The target is a DNA-directed RNA polymerase sequence from a viral metagenome, possibly a single domain of the enzyme. Its binding site spans a helix, a strand and the surrounding loops.

Target sequence: MISSDFIQRDDVIESQKAPRITAPYFSKYEYTALIGIRAQQLADGGTPFVNIQEFNRDDPRFIWKVAERELLEQKLPFVLRRKLPDGSSEYWGVHELELAW

The binder is a 124-residue nanobody that starts as: QWQLVESGGGLVQAGGSLRLSCTASGRTSGINLMGWYRQTAGNEREWVAYIERDGITNYADSVKGRFTISRDNAKNTVYLQMNSLKPEDTAVYYCAAFEVEIGRSGSLTVYYSWGQGTPVTVSS

Folding the sequences together gives this model.
């Protein structure tokens, strides 16, 4: 039996080959949600993808700022799913999306 | 769920202007942003503009400086003011709404919906 993770990975790869119609930019809501998810992973002990020595560890926003840096440096290996009304989905690597602000 | 109703499409001469509107009804509290897409014959639907609940806007390069999106949050309505129209702007224009959902496992999904569309024809 092929695992669901394997099937899901192949579906993501095939979707990314097709033309995509949605804006190649993060909406503010997508950005905030993604940073929140990553910040939780970091808080749970996840390994940062950037050098954290320059950050102030006493800053209450330290973990959030690290996650934002990871996104800005295009280090996050996450995929954003945009589900369209016809039932199809677009999959965007977060490195493929730009900030418009 | 919400429903989207577009209006304001029609026939206009090149260089002219048209104002589209879209009203959301139903359970609208989950809508994070609204926007416009368009589709020309034989082509894929493409984004045109979107506006976030707090008023931040973004535009496709092909319409920057000519189109302005705005919203009236009290009416759950967005507008697309289209100026300096070109024949290339001929398309069916779809209002779109977007909801961001975070799943229990931390997965992130953005749900799109759009209406039936309002045709715009720009003649020379």
């Amino acid at each position: 039996m092929i695992s669901s993770d394997f099937i899901q990975r192949d579906d993501v790869i095939e979707s990314q080959k097709a033309p995509r119609i949605t804006a190649p930019y993060f909406s503010k809501y997508e950005y905030t949600a993604l940073i929140g998810i990553r910040a939780q992973q970091l808080a749970d002990g996840g390994t940062p993808f950037v050098n954290i020595q320059e950050f102030n560890r006493d800053d209450p926003r330290f973990i959030w700022k690290v996650a934002e840096r990871e996104l800005l440096e295009q280090k996050l290996p996450f995929v954003l799913r945009r589900k369209l009304p016809d039932g199809s989905s677009e999959y965007w690597g977060v490195h493929e999306l730009e900030l418009a602000w | 769920q919400w429903q989207l109703v577009e209006s304001g499409g029609g026939l206009v001469q090149a260089g002219g202007s048209l104002r589209l509107s879209c009203t959301a009804s139903g359970r609208t509290s989950g809508i994070n942003l609204m926007g416009w897409y368009r589709q020309t014959a034989g082509n894929e639907r493409e984004w045109v503009a979107y506006i976030e609940r707090d008023g931040i806007t973004n535009y496709a390069d092909s319409v920057k400086g000519r189109f302005t999106i705005s919203r009236d949050n009290a009416k759950n309505t967005v507008y697309l003011q289209m100026n300096s129209l070109k024949p290339e702007d001929t398309a069916v224009y779809y209002c779109a709404a977007f909801e961001v959902e975070i799943g229990r496992s931390g997965s992130l999904t953005v749900y799109y919906s759009w209406g039936q569309g309002t045709p715009v024809t720009v003649s020379s």

Numbering runs sequentially along each chain and follows no antibody scheme. All structures and binding verdicts here are computed, not measured. Each candidate makes substitutions in the incumbent, the best binder so far.

Does E52D with L108M reduce binding to the target? Yes, it reduces predicted binding. In the starting binder, CDR2 Glu52 lies against target Ser27 and Lys28 and hydrogen-bonds to the Lys28 backbone, while CDR3 Leu108 meets a hydrophobic target patch of Ala33, Leu34 and Leu80. The candidate cannot be placed reliably, so contacts cannot show whether the shorter acid or the more flexible methionine is responsible.

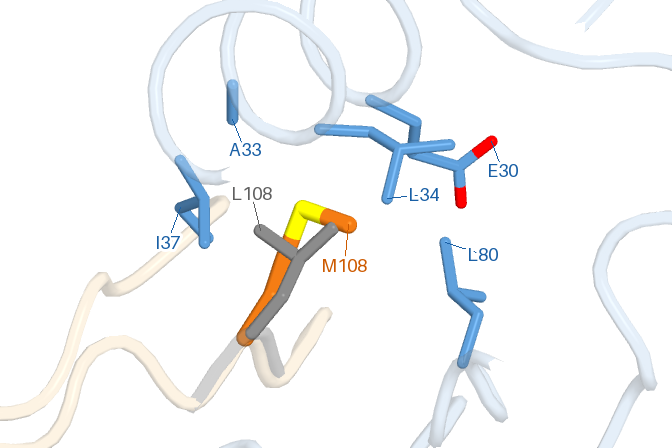
L108M is shown near target Ala33, Leu34 and Leu80, with the old side chain gray, the new one orange and target residues blue. Here and below, any dashes link polar atoms that lie close in one sampled model; the description keeps to bonds found in a majority of the models.

What do G106Q and Y111N do to binding? They leave predicted binding about the same, and the incumbent stays. In CDR3, glutamine at 106 only grazes target Ile37, as glycine does. Asn111 gives up most of the tyrosine's contact with target Lys83, and binder Ile102 loses target Ile37, which suggests that neither contact is essential.

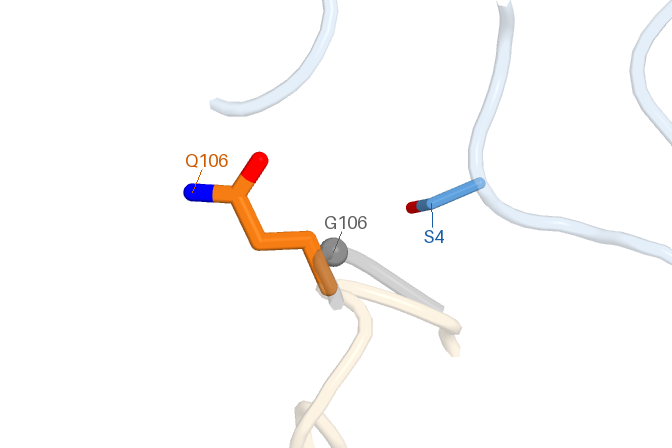
G106Q is shown with target Ser4.

Is N58Y with L108I beneficial, detrimental or neutral? It is predicted to be beneficial, and this candidate becomes the incumbent. In CDR2, Asn58 hardly reaches target Tyr25 and Ala100, whereas the larger Tyr58 rests against both and hydrogen-bonds to the target's Phe26 backbone. Ile108 keeps the leucine's contacts, adding target Ile37 and a backbone hydrogen bond with target Arg81. Binder Tyr37 also picks up target Ile21. Either substitution could explain the gain.

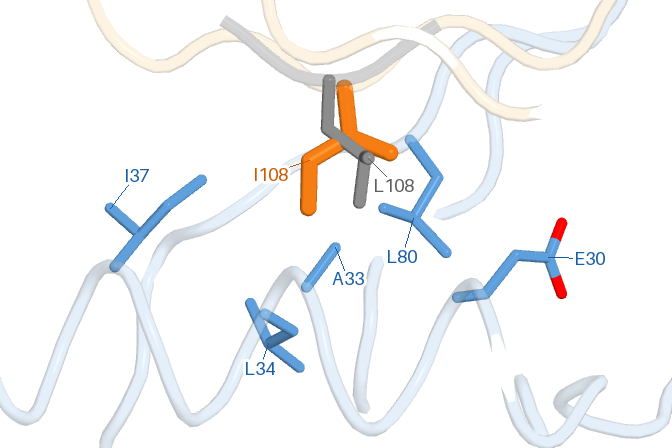
L108I is shown among target Ala33, Leu34, Ile37 and Leu80.

Does the candidate with Y50A and S113T outperform the incumbent? No, its predicted binding is far weaker. The incumbent's CDR2 Tyr50 covers target Ala23, while CDR3 Ser113 only brushes target Pro85. Removing the ring may leave a cavity, but no dependable model of the complex emerges to confirm this.

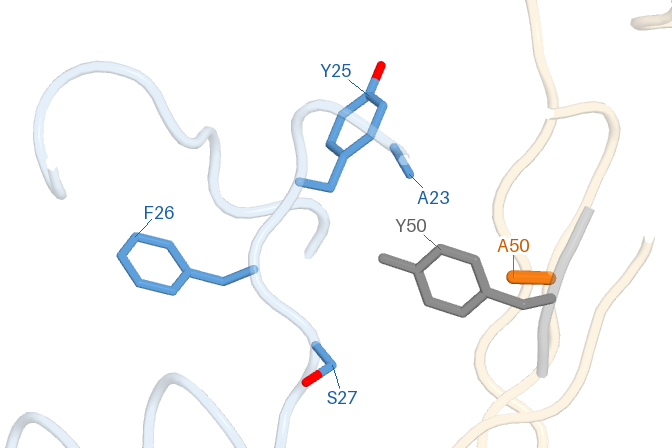
Y50A is shown with target Ala23, Tyr25, Phe26 and Ser27.

How does predicted affinity change with T109Y and Y111E? It falls. In CDR3, Tyr109 leans on target Arg81 as threonine does, gaining no new partner. Glu111 scarcely reaches target Lys83 despite their opposite charges. Since asparagine loses the same tyrosine contact without evident cost, the contacts do not fully explain the decline.

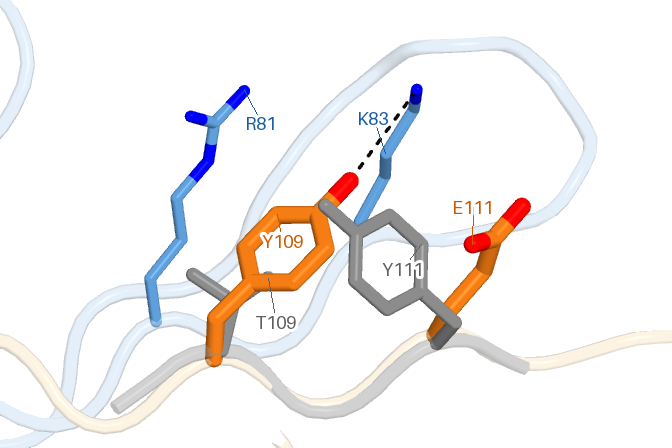
T109Y and Y111E are shown beside target Arg81 and Lys83.

Would R53S with I108L be a step backward? Yes, modelled binding worsens. CDR2 Arg53 has no stable partner, and serine there gains a hydrogen bond to target Tyr29. Leu108, however, loses target Ile37 and the backbone bond with Arg81, which may outweigh that gain.

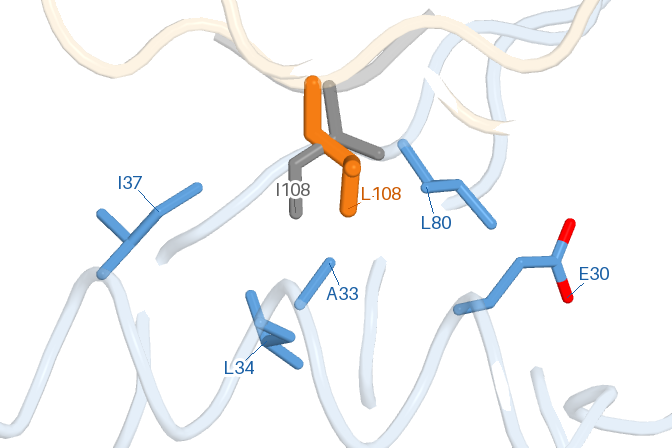
I108L is shown among target Ala33, Leu34, Ile37 and Leu80.

Do E52R and Y111K reduce binding? Yes, predicted binding drops sharply. Binder Glu52 and Tyr111 contact target Lys28 and Lys83 respectively, so each substitution would put a positive charge beside a lysine. Repulsion is a plausible cause, although the candidate's placement is too uncertain to reveal its contacts.

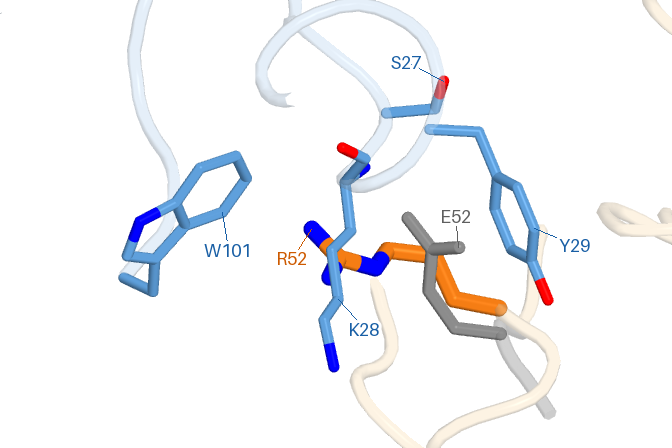
E52R is laid onto the earlier design's pose, near target Ser27, Lys28, Tyr29 and Trp101.

What effect does E52R have when paired with Y58H? Together they severely impair predicted binding, leaving no trustworthy bound arrangement. Arginine again replaces the acid beside target Lys28, and histidine offers a smaller ring where Tyr58 meets target Tyr25 and Ala100. Two large losses cast suspicion on Arg52 without isolating it.

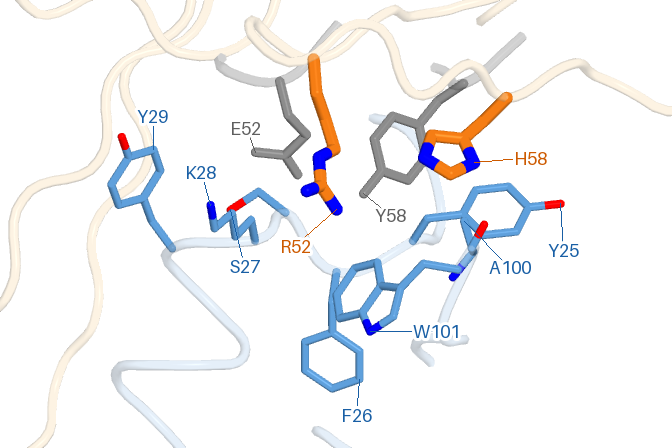
Y58H and E52R are shown with target Tyr25, Phe26, Lys28 and Ala100.

Which label fits I108W with V110P: beneficial, detrimental or neutral? The prediction is strongly detrimental. In the incumbent, CDR3 Val110 touches target Glu30 and Arg82 and pairs its backbone with Arg81 and Lys83 of the target strand. Proline lacks the amide hydrogen that such pairing uses, and tryptophan may overfill the patch that holds Ile108. Both remain inferences, as the candidate has no reliable placement.

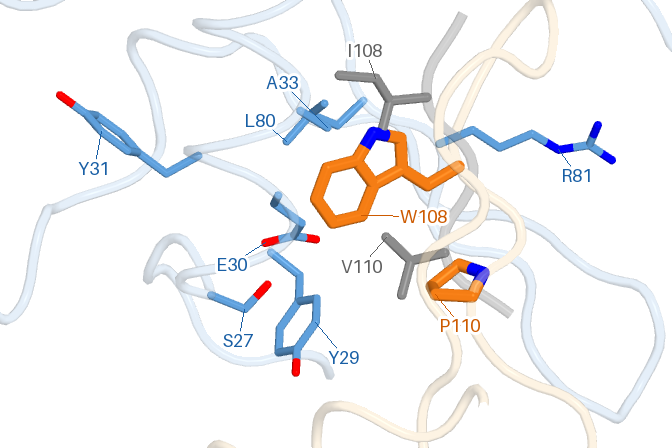
I108W and V110P are laid onto the earlier design's pose, near target Glu30, Ala33, Leu80 and Arg81.

Does the candidate with D54K and V110N bind better than the incumbent? No, it is predicted to underperform by a wide margin, and its position on the target is unresolved. CDR2 Asp54 forms a salt bridge with target Lys28, an attraction that lysine would reverse. Asparagine at 110 favors strand geometry less than valine does, so backbone pairing may suffer too.

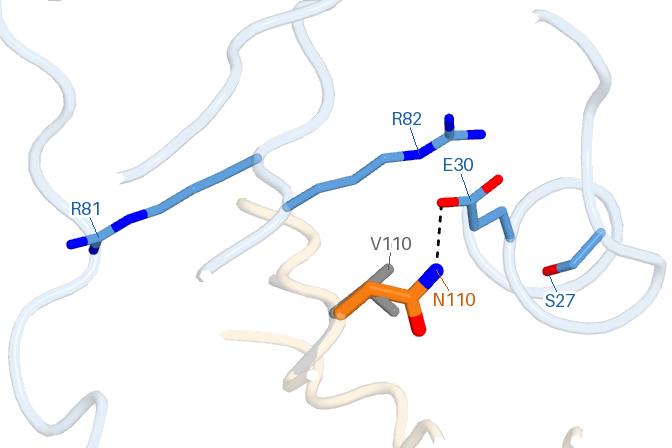
V110N is shown with target Ser27, Glu30, Arg81 and Arg82.

What happens to predicted affinity with L33D and V100M? It declines. CDR1 Leu33 sits against target Ser27, whereas aspartate only skims Ser27 and Tyr29. In CDR3, Met100 keeps the valine's contact with target Tyr29 and adds target Ala33. That extra reach may not repay the cost of exchanging a nonpolar contact for a poorly partnered charge.

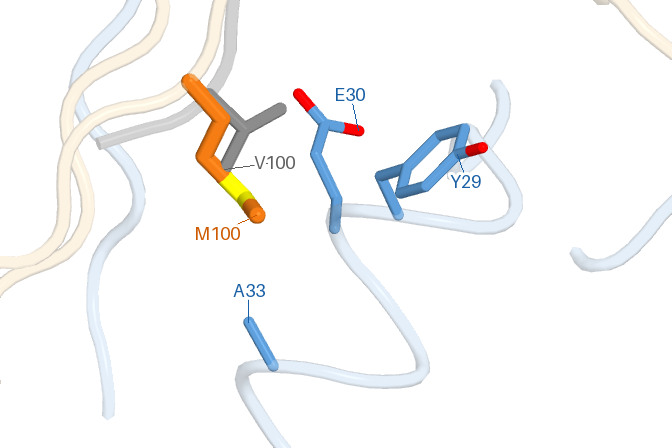
V100M is shown beside target Tyr29, Glu30 and Ala33.

Would I102Y with R104K set the binder back? Yes, computed binding worsens. CDR3 Ile102 touches Ala33 and Ile37 on the target helix, but tyrosine keeps only Ala33, and binder Leu33 loses target Ser27. Neither arginine nor lysine at 104 has a lasting contact here, so a poor fit of the bulky ring is one possible explanation.

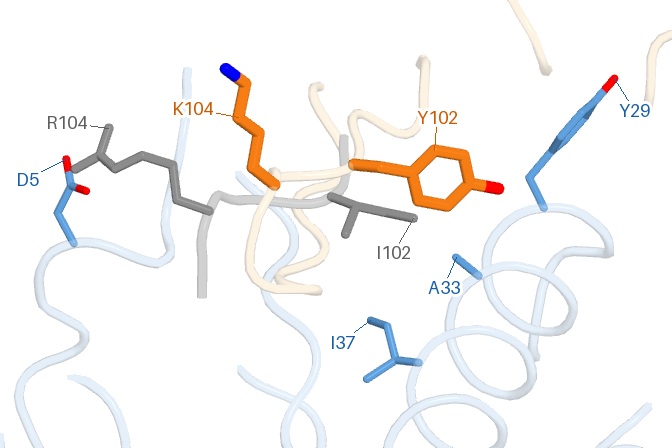
I102Y and R104K are shown with target Asp5, Tyr29, Ala33 and Ile37.

Do N32M and Y112E weaken binding? Yes, they are predicted to weaken it. CDR1 position 32 touches target Tyr29 either way. CDR3 Tyr112 spreads across target Thr22, Arg82, Lys83, Leu84 and Pro85, whereas glutamate retains only Leu84 and the backbone bond with Lys83. Binder Trp114 gains target Leu84, and binder Leu33 loses target Ser27. Losing the ring's broad coverage is the likeliest cause.

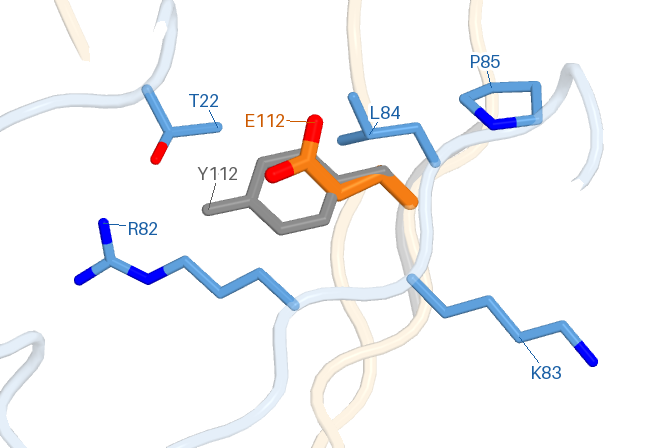
Y112E is shown among target Thr22, Arg82, Lys83, Leu84 and Pro85.

How do E52D and I102L affect binding? They impair it in the prediction. Leu102 preserves the contacts with target Ala33 and Ile37. Asp52, one carbon shorter than glutamate, touches target Tyr29 in place of Ser27 and Lys28 and loses the hydrogen bond to the Lys28 backbone. Binder Tyr58 now bonds to that backbone, apparently without making up the difference.

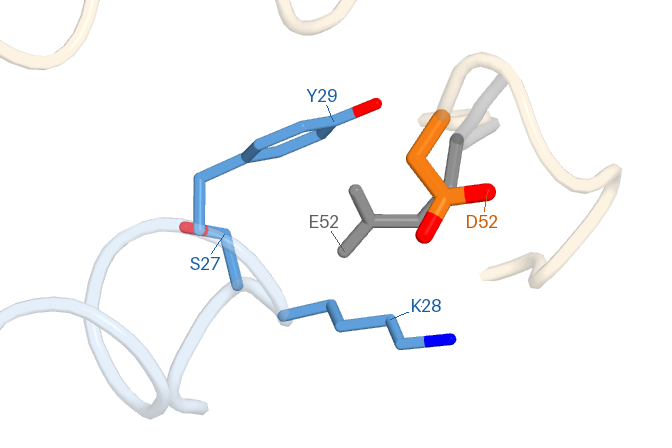
E52D is shown beside target Ser27, Lys28 and Tyr29.

Does N32Q with V110T count as beneficial, detrimental or neutral? It is predicted to be highly beneficial, and this candidate becomes the incumbent. Gln32 keeps the contact with target Tyr29. Thr110 is branched like valine and retains the backbone pairing and the contact with target Arg82, while its hydroxyl allows a hydrogen bond to target Glu30. Elsewhere, binder Leu33 gains target Tyr29 and binder Glu52 loses target Ser27. The new bond plausibly helps, but the two substitutions are not tested separately.

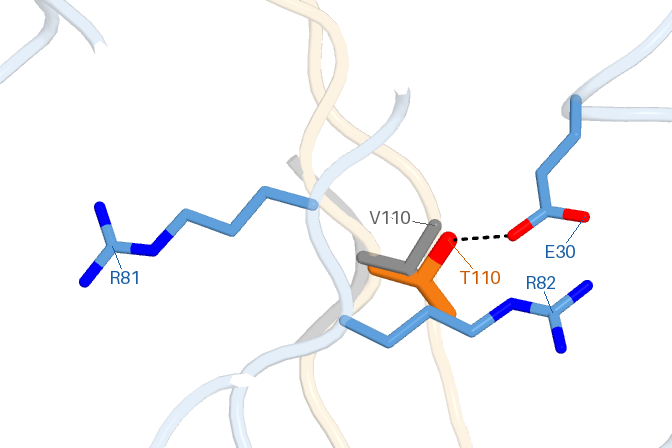
V110T is shown with target Glu30, Arg81 and Arg82.

Does the candidate with G106P and I108L outperform this incumbent? No, it underperforms in predicted binding. Pro106 settles against target Ile37, which glycine only grazes, while Leu108 loses Ile37 but keeps its backbone bond with target Arg81. The proline's contact may be a poor replacement, or its rigidity may strain CDR3.

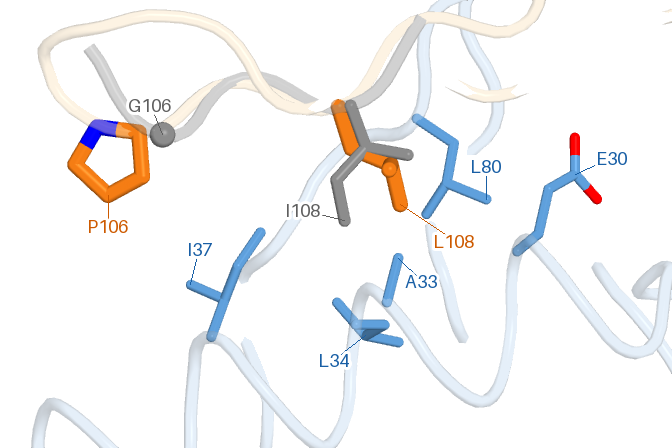
I108L and G106P are shown near target Ala33, Leu34, Ile37 and Leu80.

How does predicted affinity respond to E52D with I108L? It falls. Asp52 again trades the contact and hydrogen bond with target Lys28 for a contact with Tyr29. This time Leu108 keeps all of the isoleucine's partners and adds target Glu30, which points to the shortened acid as the likelier cause.

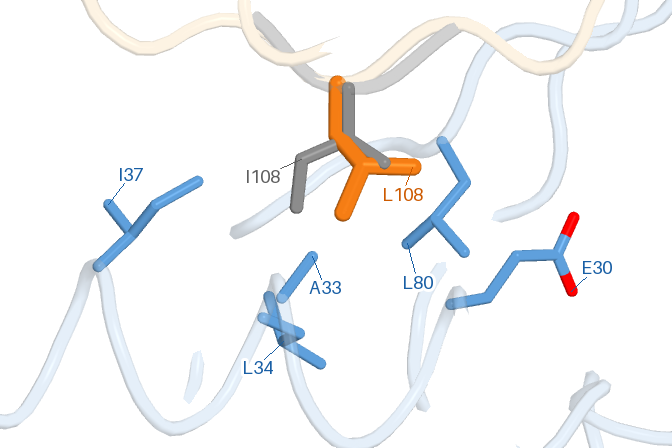
I108L is shown with target Glu30, Ala33, Leu34, Ile37 and Leu80.

Would D54S with I108L be a step backward? Yes, expected binding worsens. Ser54 loses the salt bridge to target Lys28 and finds no consistent partner, while Leu108 keeps its backbone bond but loses target Ile37. Both losses may contribute.

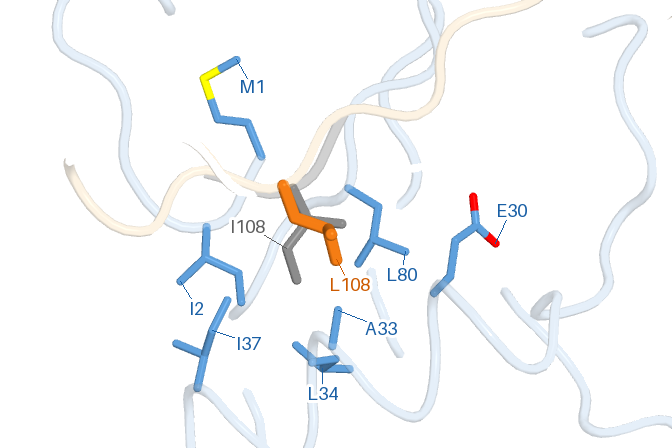
I108L is shown with target Met1, Ile2, Ala33, Leu34, Ile37 and Leu80.

The best design overall carries N32Q, N58Y, L108I and V110T. Its interface is modelled with confidence, and it is predicted to bind far better than the starting nanobody.

Final sequence: QWQLVESGGGLVQAGGSLRLSCTASGRTSGIQLMGWYRQTAGNEREWVAYIERDGITYYADSVKGRFTISRDNAKNTVYLQMNSLKPEDTAVYYCAAFEVEIGRSGSITTYYSWGQGTPVTVSS

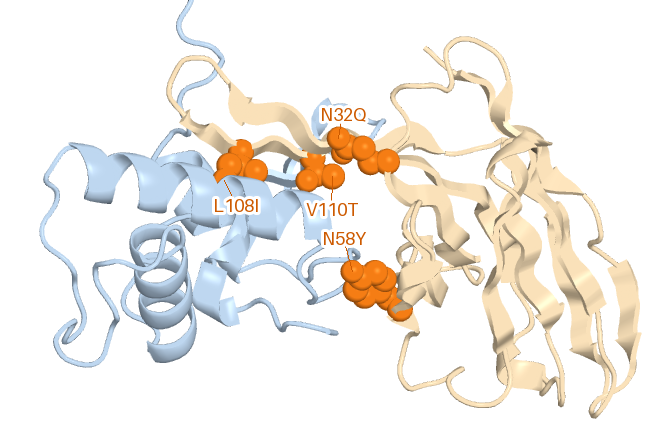
The final complex is shown with the target pale blue, the binder pale orange and the side chains that differ from the start as orange spheres.

The predictions favor a binder whose CDR3 pairs its backbone with target Arg81 and Lys83 through positions 108, 110 and 112. Because substitutions always come in pairs, individual side-chain preferences are inferred. Isoleucine at 108 suits the hydrophobic patch of target Ala33, Leu34, Ile37 and Leu80, and every candidate that restores leucine fares worse. Position 110 favors threonine, small and branched with a hydroxyl for target Glu30, and position 112 favors a broad aromatic ring.

In CDR2, the predictions favor acids facing target Lys28: Glu52 to reach its backbone and Asp54 to pair with its charge. Binder Tyr50 and Tyr58, with the untested framework residues Tyr37, Trp47 and Trp114, supply aromatic surface along the target loop from Ile21 to Tyr25. Binder Gln32 and the nonpolar Leu33, Val100 and Ile102 cover the target helix.

The changes to avoid most are those that accompany the largest predicted losses, notably positive charge at binder positions 52 or 54, removal of the ring at 50, tryptophan at 108, and proline or asparagine at 110.